# Variants of an antibody Fv against 26S proteasome non-ATPase regulatory subunit 8

The target was 26S proteasome non-ATPase regulatory subunit 8.

Target sequence: MASQVGLKEVVSLYQTLIKEWNRKPVDLEKVGKLLSGMKMALIQFSFLPTSSIKPSPQELLLARDALEIGVQWSILKEDIPSFERYMAQLKPYYLDYK

Starting design, an antibody Fv (VH, then VL): VH: QVQLVQSGAEVKKPGSSVKVSCKASGGSSSHYEISWVRQAPGQGLEWMGWIFIIYGVANYAQKFQGRVIITADESSNTAYMELNSLKSEDTAVYYCAKVRGGDDDDDDYDLSIILDIWGQGTMVTVSS VL: DIVLTQTPLSLPVSLGDQASISCRSSQSLVDEYGNTFLHWYLQKPGQSPKLLIYKASNRFSGVPDRFSGSGSGTDFTLKISRVEAEDLGVYFCSQGDVYNDITFGAGTKLELK

Predicted structure:
Amino acid sequence: MASQVGLKEVVSLYQTLIKEWNRKPVDLEKVGKLLSGMKMALIQFSFLPTSSIKPSPQELLLARDALEIGVQWSILKEDIPSFERYMAQLKPYYLDYK
Amino acid sequence: QVQLVQSGAEVKKPGSSVKVSCKASGGSSSHYEISWVRQAPGQGLEWMGWIFIIYGVANYAQKFQGRVIITADESSNTAYMELNSLKSEDTAVYYCAKVRGGDDDDDDYDLSIILDIWGQGTMVTVSS
Amino acid sequence: DIVLTQTPLSLPVSLGDQASISCRSSQSLVDEYGNTFLHWYLQKPGQSPKLLIYKASNRFSGVPDRFSGSGSGTDFTLKISRVEAEDLGVYFCSQGDVYNDITFGAGTKLELK
């Protein structure tokens, strides 16, 4: 399981991310900042399928869903480098977790 | 308006388990975080753990690690708290409470954990 | 765990009095950006606790302006400028952030003399 200390922070970031992502109209700059924080938290608290500490299936699903927002955000921003980075980050979730 | 409705009072024998439910409804989003807090008669409040319902990810207070199991049914927006190996000192009112954030319009992100909406409480009595 | 010490534990008042409740934390509840993780709840007789003040000084929706919170670091105060009958009950301070287990003070019972 991922670190118990980091779980609440990751969940709090995700709640804010999904709220802002679903705004009409979406604030792409705010979502971008939240995605950056989310990526840092996922790495810091071992929410990766390649971590030596095995995250739960539920934790991996949360992380996958957050990164998928990053892909969608990159498309709306027309930010090809960010799109490629998010897709690369997602690949282990699809290969290792179905 | 978010509302939390808990299951009814229970009387249990020492050594048994109790499972209390907390149904969340009425928000503009389905992304609820629920904490569980208990209060022994005439005593203060004691946090037990929390759950993010939609994914079923849970976290436990150190004191209750190994005795409490917190679960959720996402389809019904219901959280459950199960306390095992009951003793007389577990006699208390058990509350669920929503963590401020998620589907609230006035939320901004910060690292605070604030319990804004509370259920009505569930009395659990442990006696022989 | 972060220990919160409330004083007094019992506060007898007459209606119309000013009331002041103290909460002291075993460690700072303010981060380097000035965010404060101290909250106040009121539990009226026979009821669930209700959020009163969050982040030291912000009144929750529907809370009358006779309630005010202040403090920083380890020392926090809740004040009621003119106590009304509906204010009677037990006041709890609480700390909560994403890194620590949530803890509560022992409570202060506000009651009539």

Everything that follows was computed, not measured: the structures were modelled, and each variant was judged by how a structure prediction model scored its interface, with no assay behind it. Residues are numbered sequentially along each chain; H: marks the binder's heavy chain and L: its light chain.

1. The first variant was H:p.Glu33Asp/H:p.Tyr109Val. In CDR-H1, H:Glu33 lay against target Val11 and Gln15; in CDR-H3, H:Tyr109 covered target Leu13 and Thr16. Outcome of H:p.Glu33Asp/H:p.Tyr109Val: predicted to destabilize the complex with the target. The starting design stayed the best design so far. The model gave no reliable placement for the variant, so its new contacts could not be read. Both new side chains were shorter and may have filled the interface less well, but the two mutations were not separated.

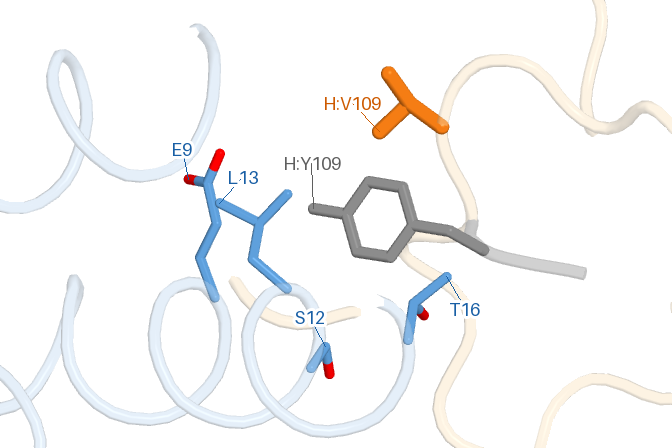
Close-up of H:p.Tyr109Val laid onto the earlier design's pose, with the old side chain in gray, the new one in orange and target residues Glu9, Ser12, Leu13 and Thr16 in blue. Each close-up shows one of several predicted models, with close polar atoms joined by dashes; the text follows the consensus of the predictions, so the two can differ.

2. Next came H:p.Asn59Gly, in CDR-H2. The side chain of H:Asn59 hydrogen-bonded to the backbone of target Gln4 and also lay against that residue. On the matter of H:p.Asn59Gly, binding was predicted to improve, and the mutation was carried forward. H:Gly59 kept only a marginal contact with Gln4. Elsewhere, H:Ile113 gained contact with target Lys8, while H:Glu33 lost Val11 and Gln15, and H:Tyr109 lost Thr16. More was lost than gained, so the contacts did not explain the result.

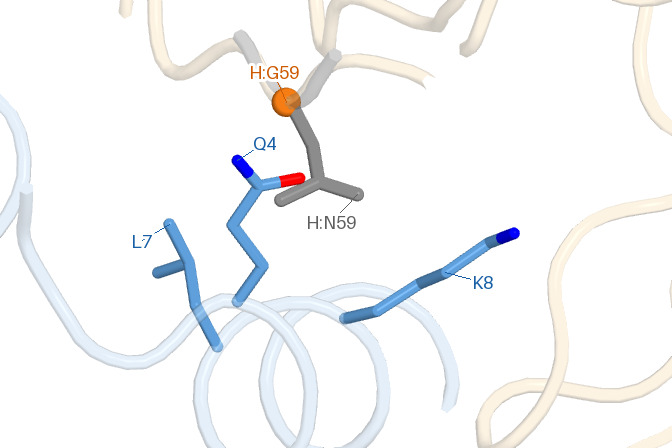
Close-up of H:p.Asn59Gly with target residues Gln4, Leu7 and Lys8.

3. The third variant was H:p.Val57Ile, also in CDR-H2. H:Val57 touched target Leu7, Gln58 and Glu59. With H:p.Val57Ile, the binder was predicted to bind the target more avidly, and this became the best design so far. H:Ile57 kept all three contacts and added target Leu62, although H:Tyr55 no longer packed against target Asp65. The likely reason was size: a slightly larger hydrophobic side chain covered more of the hydrophobic surface.

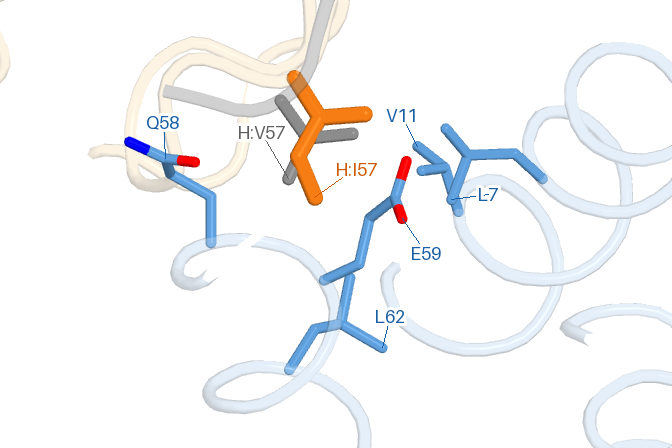
Close-up of H:p.Val57Ile with target residues Leu7, Val11, Gln58, Glu59 and Leu62.

4. Then came H:p.Trp50Arg/H:p.Asp107Tyr/L:p.Tyr99Val. In CDR-H2, H:Trp50 covered target Leu7, Lys8 and Val11. In CDR-H3, H:Asp107 only grazed target Lys30. In CDR-L3, L:Tyr99 hydrogen-bonded to target Glu9 and packed against it. With the best design so far as the baseline, H:p.Trp50Arg/H:p.Asp107Tyr/L:p.Tyr99Val was predicted to lower affinity for the target by a wide margin, and it was dropped. No trustworthy pose emerged. A positive charge at H:50, near Lys8 and two hydrophobic residues, may have contributed, but three mutations were made at once.

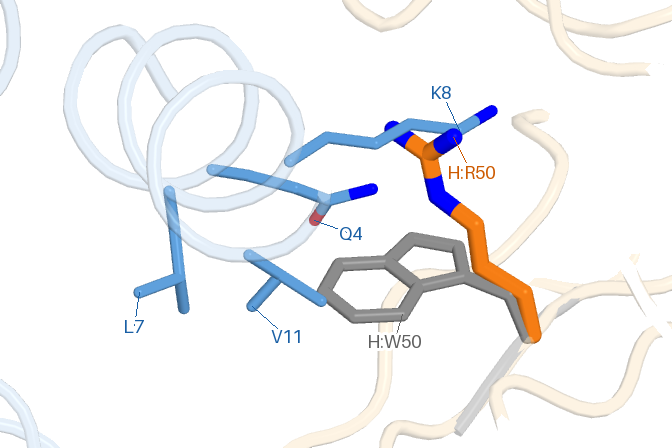
Close-up of H:p.Trp50Arg laid onto the earlier design's pose, with target residues Gln4, Leu7, Lys8 and Val11.

5. The fifth variant was H:p.His31Ala/H:p.Tyr55Val. H:His31, in CDR-H1, made a backbone hydrogen bond to target Gln15 and lay against Ile18. H:Tyr55, in CDR-H2, hydrogen-bonded to target Tyr14 and Asp65 and packed against Tyr14, Leu61 and Leu62. Outcome of H:p.His31Ala/H:p.Tyr55Val: predicted to destabilize the complex strongly, so the best design so far stood. The new contacts could not be modelled with confidence. Valine cannot hydrogen-bond through its side chain, which may have mattered at H:55; the share due to H:31 stayed unknown.

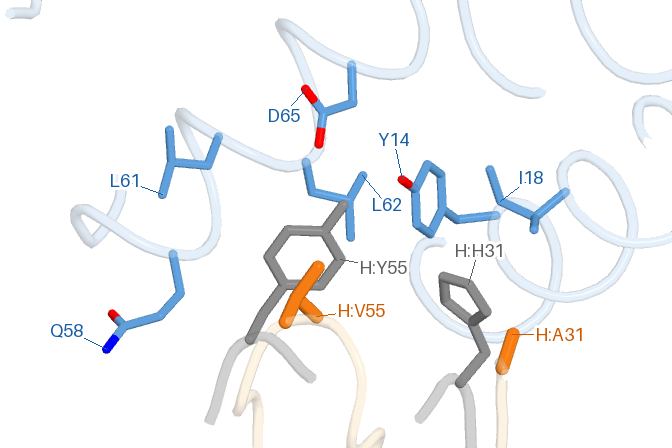
Close-up of H:p.His31Ala/H:p.Tyr55Val with target residues Tyr14, Ile18, Gln58, Leu61, Leu62 and Asp65.

6. H:p.Leu111Trp followed, in CDR-H3, where H:Leu111 sat against target Glu9 and Leu13. On the matter of H:p.Leu111Trp, binding was predicted to suffer, and the leucine was retained. H:Trp111 touched the same two residues, and H:Gly102 even gained a backbone hydrogen bond to target Lys19. Nothing in these contacts accounted for the loss.

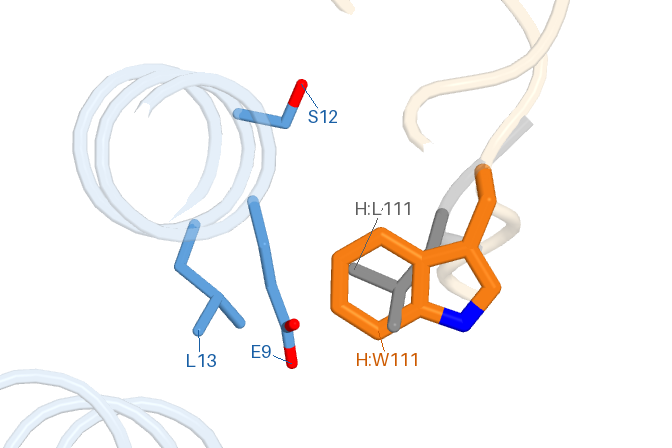
Close-up of H:p.Leu111Trp with target residues Glu9, Ser12 and Leu13.

7. The seventh variant, H:p.Trp50Ile/H:p.Asp107Lys, returned to two earlier positions. H:Trp50 still covered target Leu7, Lys8 and Val11, and H:Asp107 still only grazed Lys30. With H:p.Trp50Ile/H:p.Asp107Lys, the binder was predicted to bind the target far less avidly, and neither mutation was kept. The variant's interface was not resolved reliably. Isoleucine offered less surface than tryptophan, and a lysine at H:107 would have put like charge near Lys30; the pair could not say which counted.

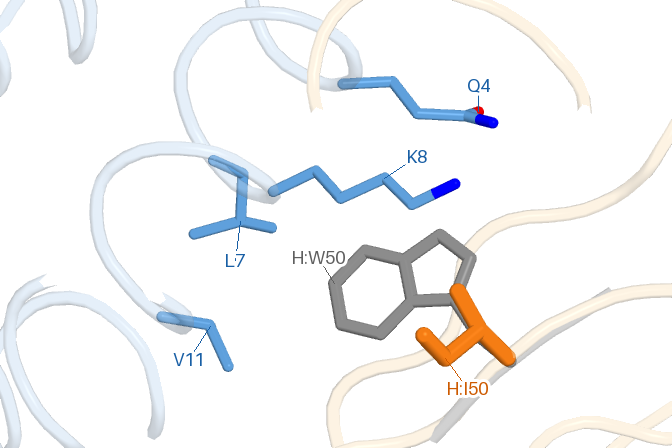
Close-up of H:p.Trp50Ile laid onto the earlier design's pose, with target residues Gln4, Leu7, Lys8 and Val11.

8. H:p.Phe52Ile/L:p.Val98Ile came next. In CDR-H2, H:Phe52 lay among target Val11, Tyr14, Gln15 and Leu62; in CDR-L3, L:Val98 touched target Lys8 and Glu9. With the best design so far as the baseline, H:p.Phe52Ile/L:p.Val98Ile was predicted to lower affinity for the target greatly, so both original residues stayed. The model was unsure where the new side chains went. Loss of the aromatic ring at H:52 was one plausible cause, though the light-chain mutation was not excluded.

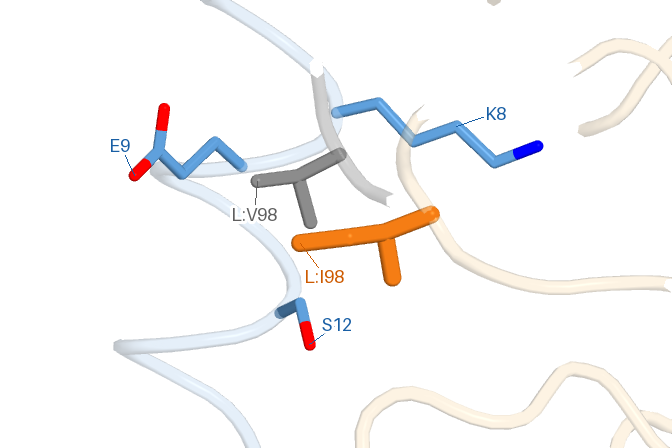
Close-up of L:p.Val98Ile with target residues Lys8, Glu9 and Ser12.

9. The ninth variant was H:p.Gly59Arg, at the CDR-H2 position that had already changed from asparagine. H:Gly59 made only marginal contact with target Gln4. Outcome of H:p.Gly59Arg: predicted to destabilize the complex severely, and glycine was kept. The modelled pose was too uncertain to show what the arginine touched. Its bulk or its positive charge was probably poorly tolerated there.

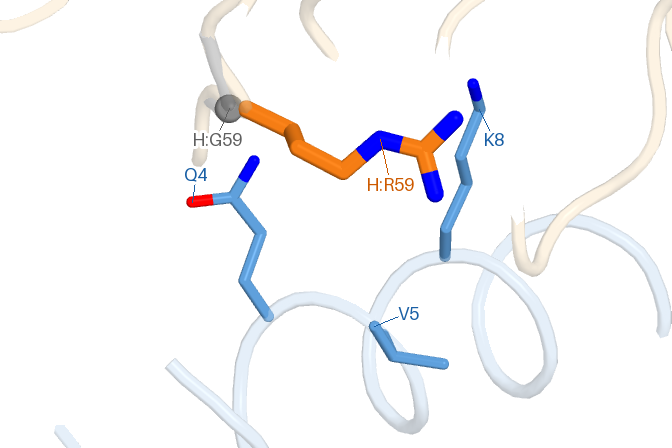
Close-up of H:p.Gly59Arg laid onto the earlier design's pose, with target residues Gln4, Val5 and Lys8.

10. L:p.Ile102Thr was tried in CDR-L3, where L:Ile102 had a faint contact with target Lys8. On the matter of L:p.Ile102Thr, binding was predicted to be essentially unaffected, and the mutation was not carried forward. L:Thr102 had no lasting target contact, and H:Asp107 now came near target Glu20, which has the same charge. The original side chain had probably contributed little.

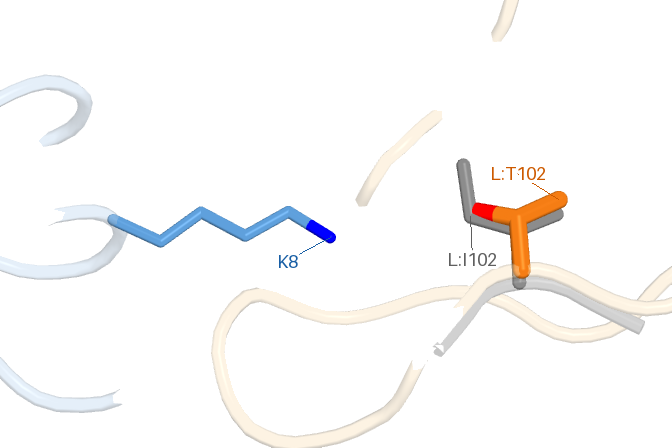
Close-up of L:p.Ile102Thr with target residue Lys8.

11. H:p.Trp50Ile was then made alone, with H:Trp50 again covering target Leu7, Lys8 and Val11. With H:p.Trp50Ile, the binder was predicted to bind the target much less avidly, and tryptophan stayed. Once more the contacts of H:Ile50 could not be assigned. This variant showed that the isoleucine was enough for a large predicted loss without any change at H:107. Loss of the large aromatic surface was the likely reason.

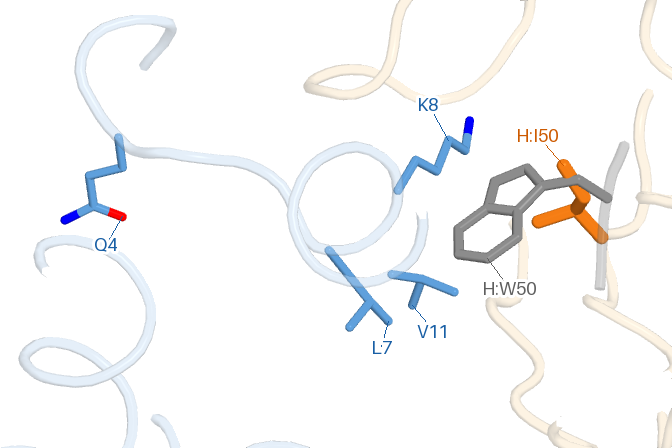
Close-up of H:p.Trp50Ile with target residues Gln4, Leu7, Lys8 and Val11.

12. H:p.Tyr55His tested CDR-H2 again. H:Tyr55 hydrogen-bonded to target Tyr14 and Asp65 and packed against Tyr14, Leu61 and Leu62. With the best design so far as the baseline, H:p.Tyr55His was predicted to lower affinity for the target, so it was set aside. H:His55 kept the packing and the bond to Asp65 but not the one to Tyr14. H:Ile57 gained Val11, and H:Leu111 lost Leu13. The missing hydrogen bond may have been part of the cost.

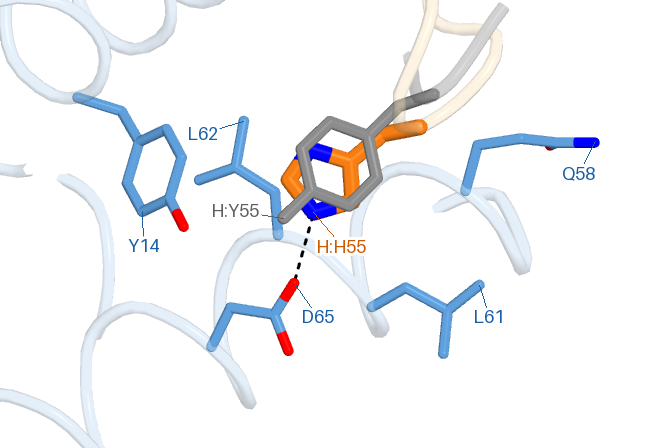
Close-up of H:p.Tyr55His with target residues Tyr14, Gln58, Leu61, Leu62 and Asp65.

13. H:p.Phe52Ser replaced the phenylalanine that lay among target Val11, Tyr14, Gln15 and Leu62. Outcome of H:p.Phe52Ser: predicted to destabilize the complex with the target, and phenylalanine remained. H:Ser52 had only a slight contact with Val11. H:Tyr55 gained packing against Asp65 and H:Ile57 against Val11, but this apparently did not compensate. A small polar side chain probably could not replace the lost hydrophobic contact.

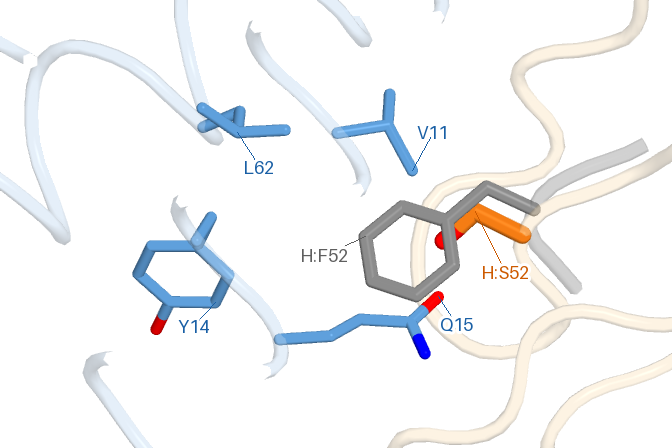
Close-up of H:p.Phe52Ser with target residues Val11, Tyr14, Gln15 and Leu62.

14. The next variant was H:p.Ile54Lys/H:p.Asp103Gly. H:Ile54, in CDR-H2, had no lasting target contact; H:Asp103, in CDR-H3, only brushed target Lys19. On the matter of H:p.Ile54Lys/H:p.Asp103Gly, binding was predicted to improve, and both mutations entered the best design so far. H:Lys54 came loosely near Asp65, and H:Gly103 near Thr16, Lys19, Glu20, Arg23 and Lys30. H:Gly102 gained a backbone hydrogen bond to Lys19. Opposite charge near Asp65 may have helped, but neither mutation could be credited alone.

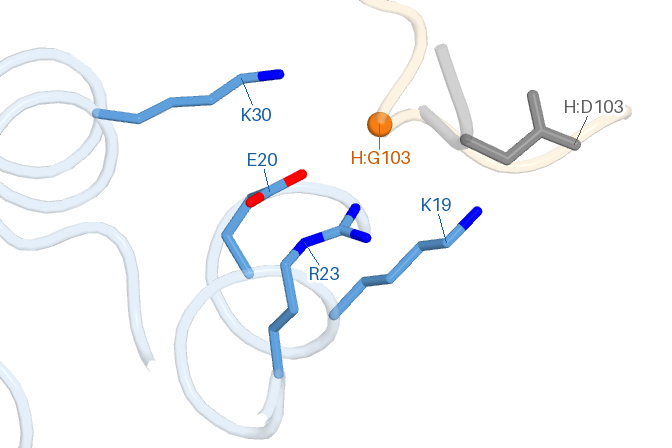
Close-up of H:p.Asp103Gly with target residues Lys19, Glu20, Arg23 and Lys30.

15. H:p.Asp108Glu was a conservative change in CDR-H3, where H:Asp108 barely reached target Leu34. With H:p.Asp108Glu, the binder was predicted to bind the target about as before, and aspartate was kept. H:Glu108 now packed against target Lys30. The negative charge was unchanged, which may be why so little shifted.

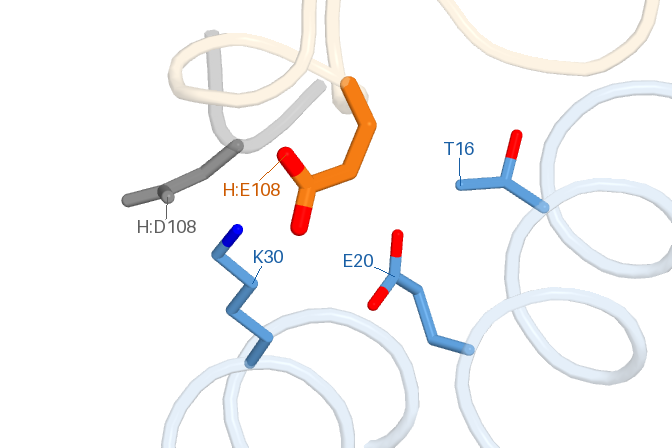
Close-up of H:p.Asp108Glu, the old binder laid onto the new pose, with target residues Thr16, Glu20 and Lys30.

16. H:p.Val99Glu/H:p.Gly102Arg/H:p.Leu111Trp changed three CDR-H3 residues. H:Val99 had no lasting target contact, H:Gly102 made its backbone hydrogen bond to Lys19, and H:Leu111 touched Glu9 and Leu13. With the best design so far as the baseline, the trio H:p.Val99Glu/H:p.Gly102Arg/H:p.Leu111Trp was predicted to raise affinity for the target, and all three were carried forward. H:Glu99 formed a salt bridge with Lys8, H:Arg102 kept the backbone bond, and H:Trp111 packed against Ser12 and Leu13. H:Glu33 gained a hydrogen bond to Gln15, H:Tyr60 a backbone one to Gln4, and H:Asp108 contact with Thr16. Contacts from H:Ile57 to Glu59 and H:Tyr109 to Lys33 disappeared, as did the hydrogen bond from L:Tyr99 to Glu9. The new salt bridge was a plausible contributor, but the gain belonged to the trio.

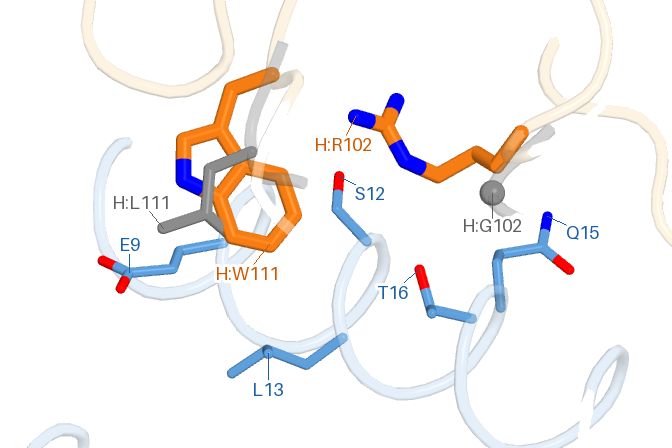
Close-up of H:p.Gly102Arg/H:p.Leu111Trp with target residues Glu9, Ser12, Leu13, Gln15 and Thr16.

17. H:p.Glu33Gly/H:p.Glu99Leu/H:p.Asp108Tyr removed three acids. H:Glu33 had a salt bridge with target Lys8, a hydrogen bond to Gln15 and packing on Val11. H:Glu99 also paired with Lys8. H:Asp108 paired with Lys30 and touched Thr16, despite like charge nearby at Glu20. Outcome of H:p.Glu33Gly/H:p.Glu99Leu/H:p.Asp108Tyr: predicted to destabilize the complex drastically, so the acids stayed. The new pose was not dependable. Losing negative charge opposite two lysines was the likely problem, with the individual shares unresolved.

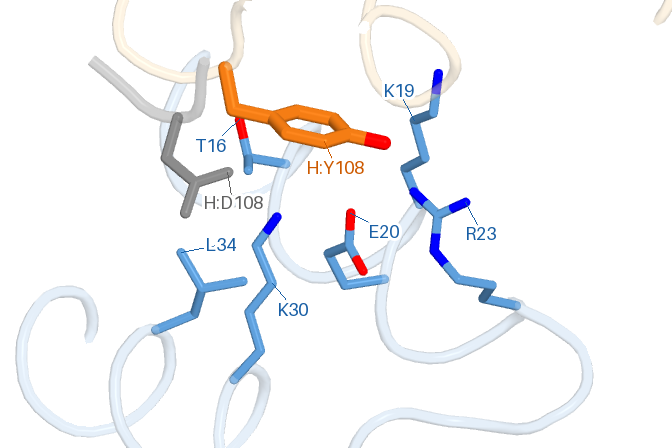
Close-up of H:p.Asp108Tyr laid onto the earlier design's pose, with target residues Thr16, Lys19, Glu20, Arg23, Lys30 and Leu34.

18. L:p.Tyr99His changed CDR-L3, where L:Tyr99 packed against target Glu9. On the matter of L:p.Tyr99His, binding was predicted to be practically unaffected, and tyrosine was kept. L:His99 hydrogen-bonded to Glu9, H:Arg102 gained a hydrogen bond to Ser12, and H:Trp111 regained Glu9. H:His31 lost Ile18, and H:Asp108 lost Thr16. These gains and losses may have roughly cancelled.

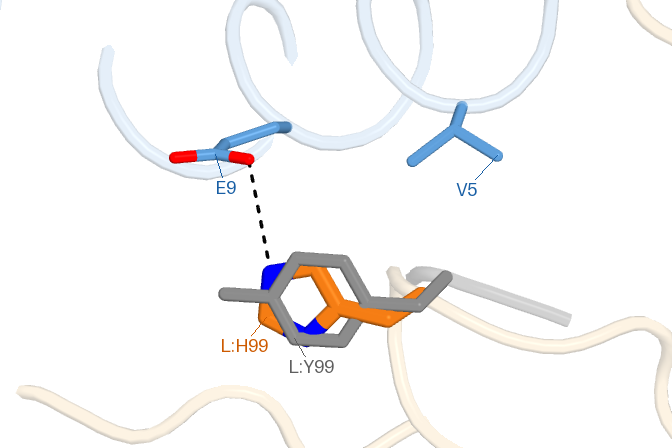
Close-up of L:p.Tyr99His with target residues Val5 and Glu9.

The overall best was the variant from paragraph 16, predicted to bind far better than the starting design. It combined H:p.Ile54Lys, H:p.Val57Ile, H:p.Asn59Gly, H:p.Val99Glu, H:p.Gly102Arg, H:p.Asp103Gly and H:p.Leu111Trp.

Final design (VH, then VL): VH: QVQLVQSGAEVKKPGSSVKVSCKASGGSSSHYEISWVRQAPGQGLEWMGWIFIKYGIAGYAQKFQGRVIITADESSNTAYMELNSLKSEDTAVYYCAKERGRGDDDDDYDWSIILDIWGQGTMVTVSS VL: DIVLTQTPLSLPVSLGDQASISCRSSQSLVDEYGNTFLHWYLQKPGQSPKLLIYKASNRFSGVPDRFSGSGSGTDFTLKISRVEAEDLGVYFCSQGDVYNDITFGAGTKLELK

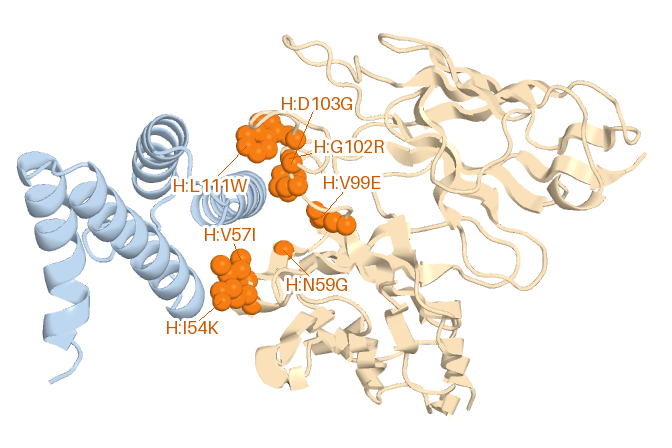
The whole final complex, with the target in pale blue, the binder in pale orange and the side chains that differ from the start as orange spheres.

What did this target want from a binder? The predictions favored a hydrophobic, largely aromatic core in CDR-H2. H:50 called for tryptophan over Leu7, Lys8 and Val11; isoleucine alone was costly. H:52 favored phenylalanine: serine alone was worse, and isoleucine fared badly in a pair. H:55 favored tyrosine, which combined packing with hydrogen bonds to Tyr14 and Asp65; histidine was worse. At H:57, isoleucine was preferred to valine. At H:59, glycine was preferred to asparagine, and arginine was to be avoided.

Around that core, the predictions favored acids facing the target's lysines: H:33 and H:99 near Lys8, and H:108 near Lys30. Aspartate and glutamate were equivalent at H:108, while the evidence at H:33 and H:99 came only from combined mutations. Tryptophan at H:111 was worse alone but acceptable within a favorable trio, so its value seemed to depend on its surroundings. The benefit of lysine at H:54 with glycine at H:103 was likewise known only for the pair. In the light chain, L:99 tolerated histidine and L:102 tolerated threonine, which made them less promising places to seek large gains.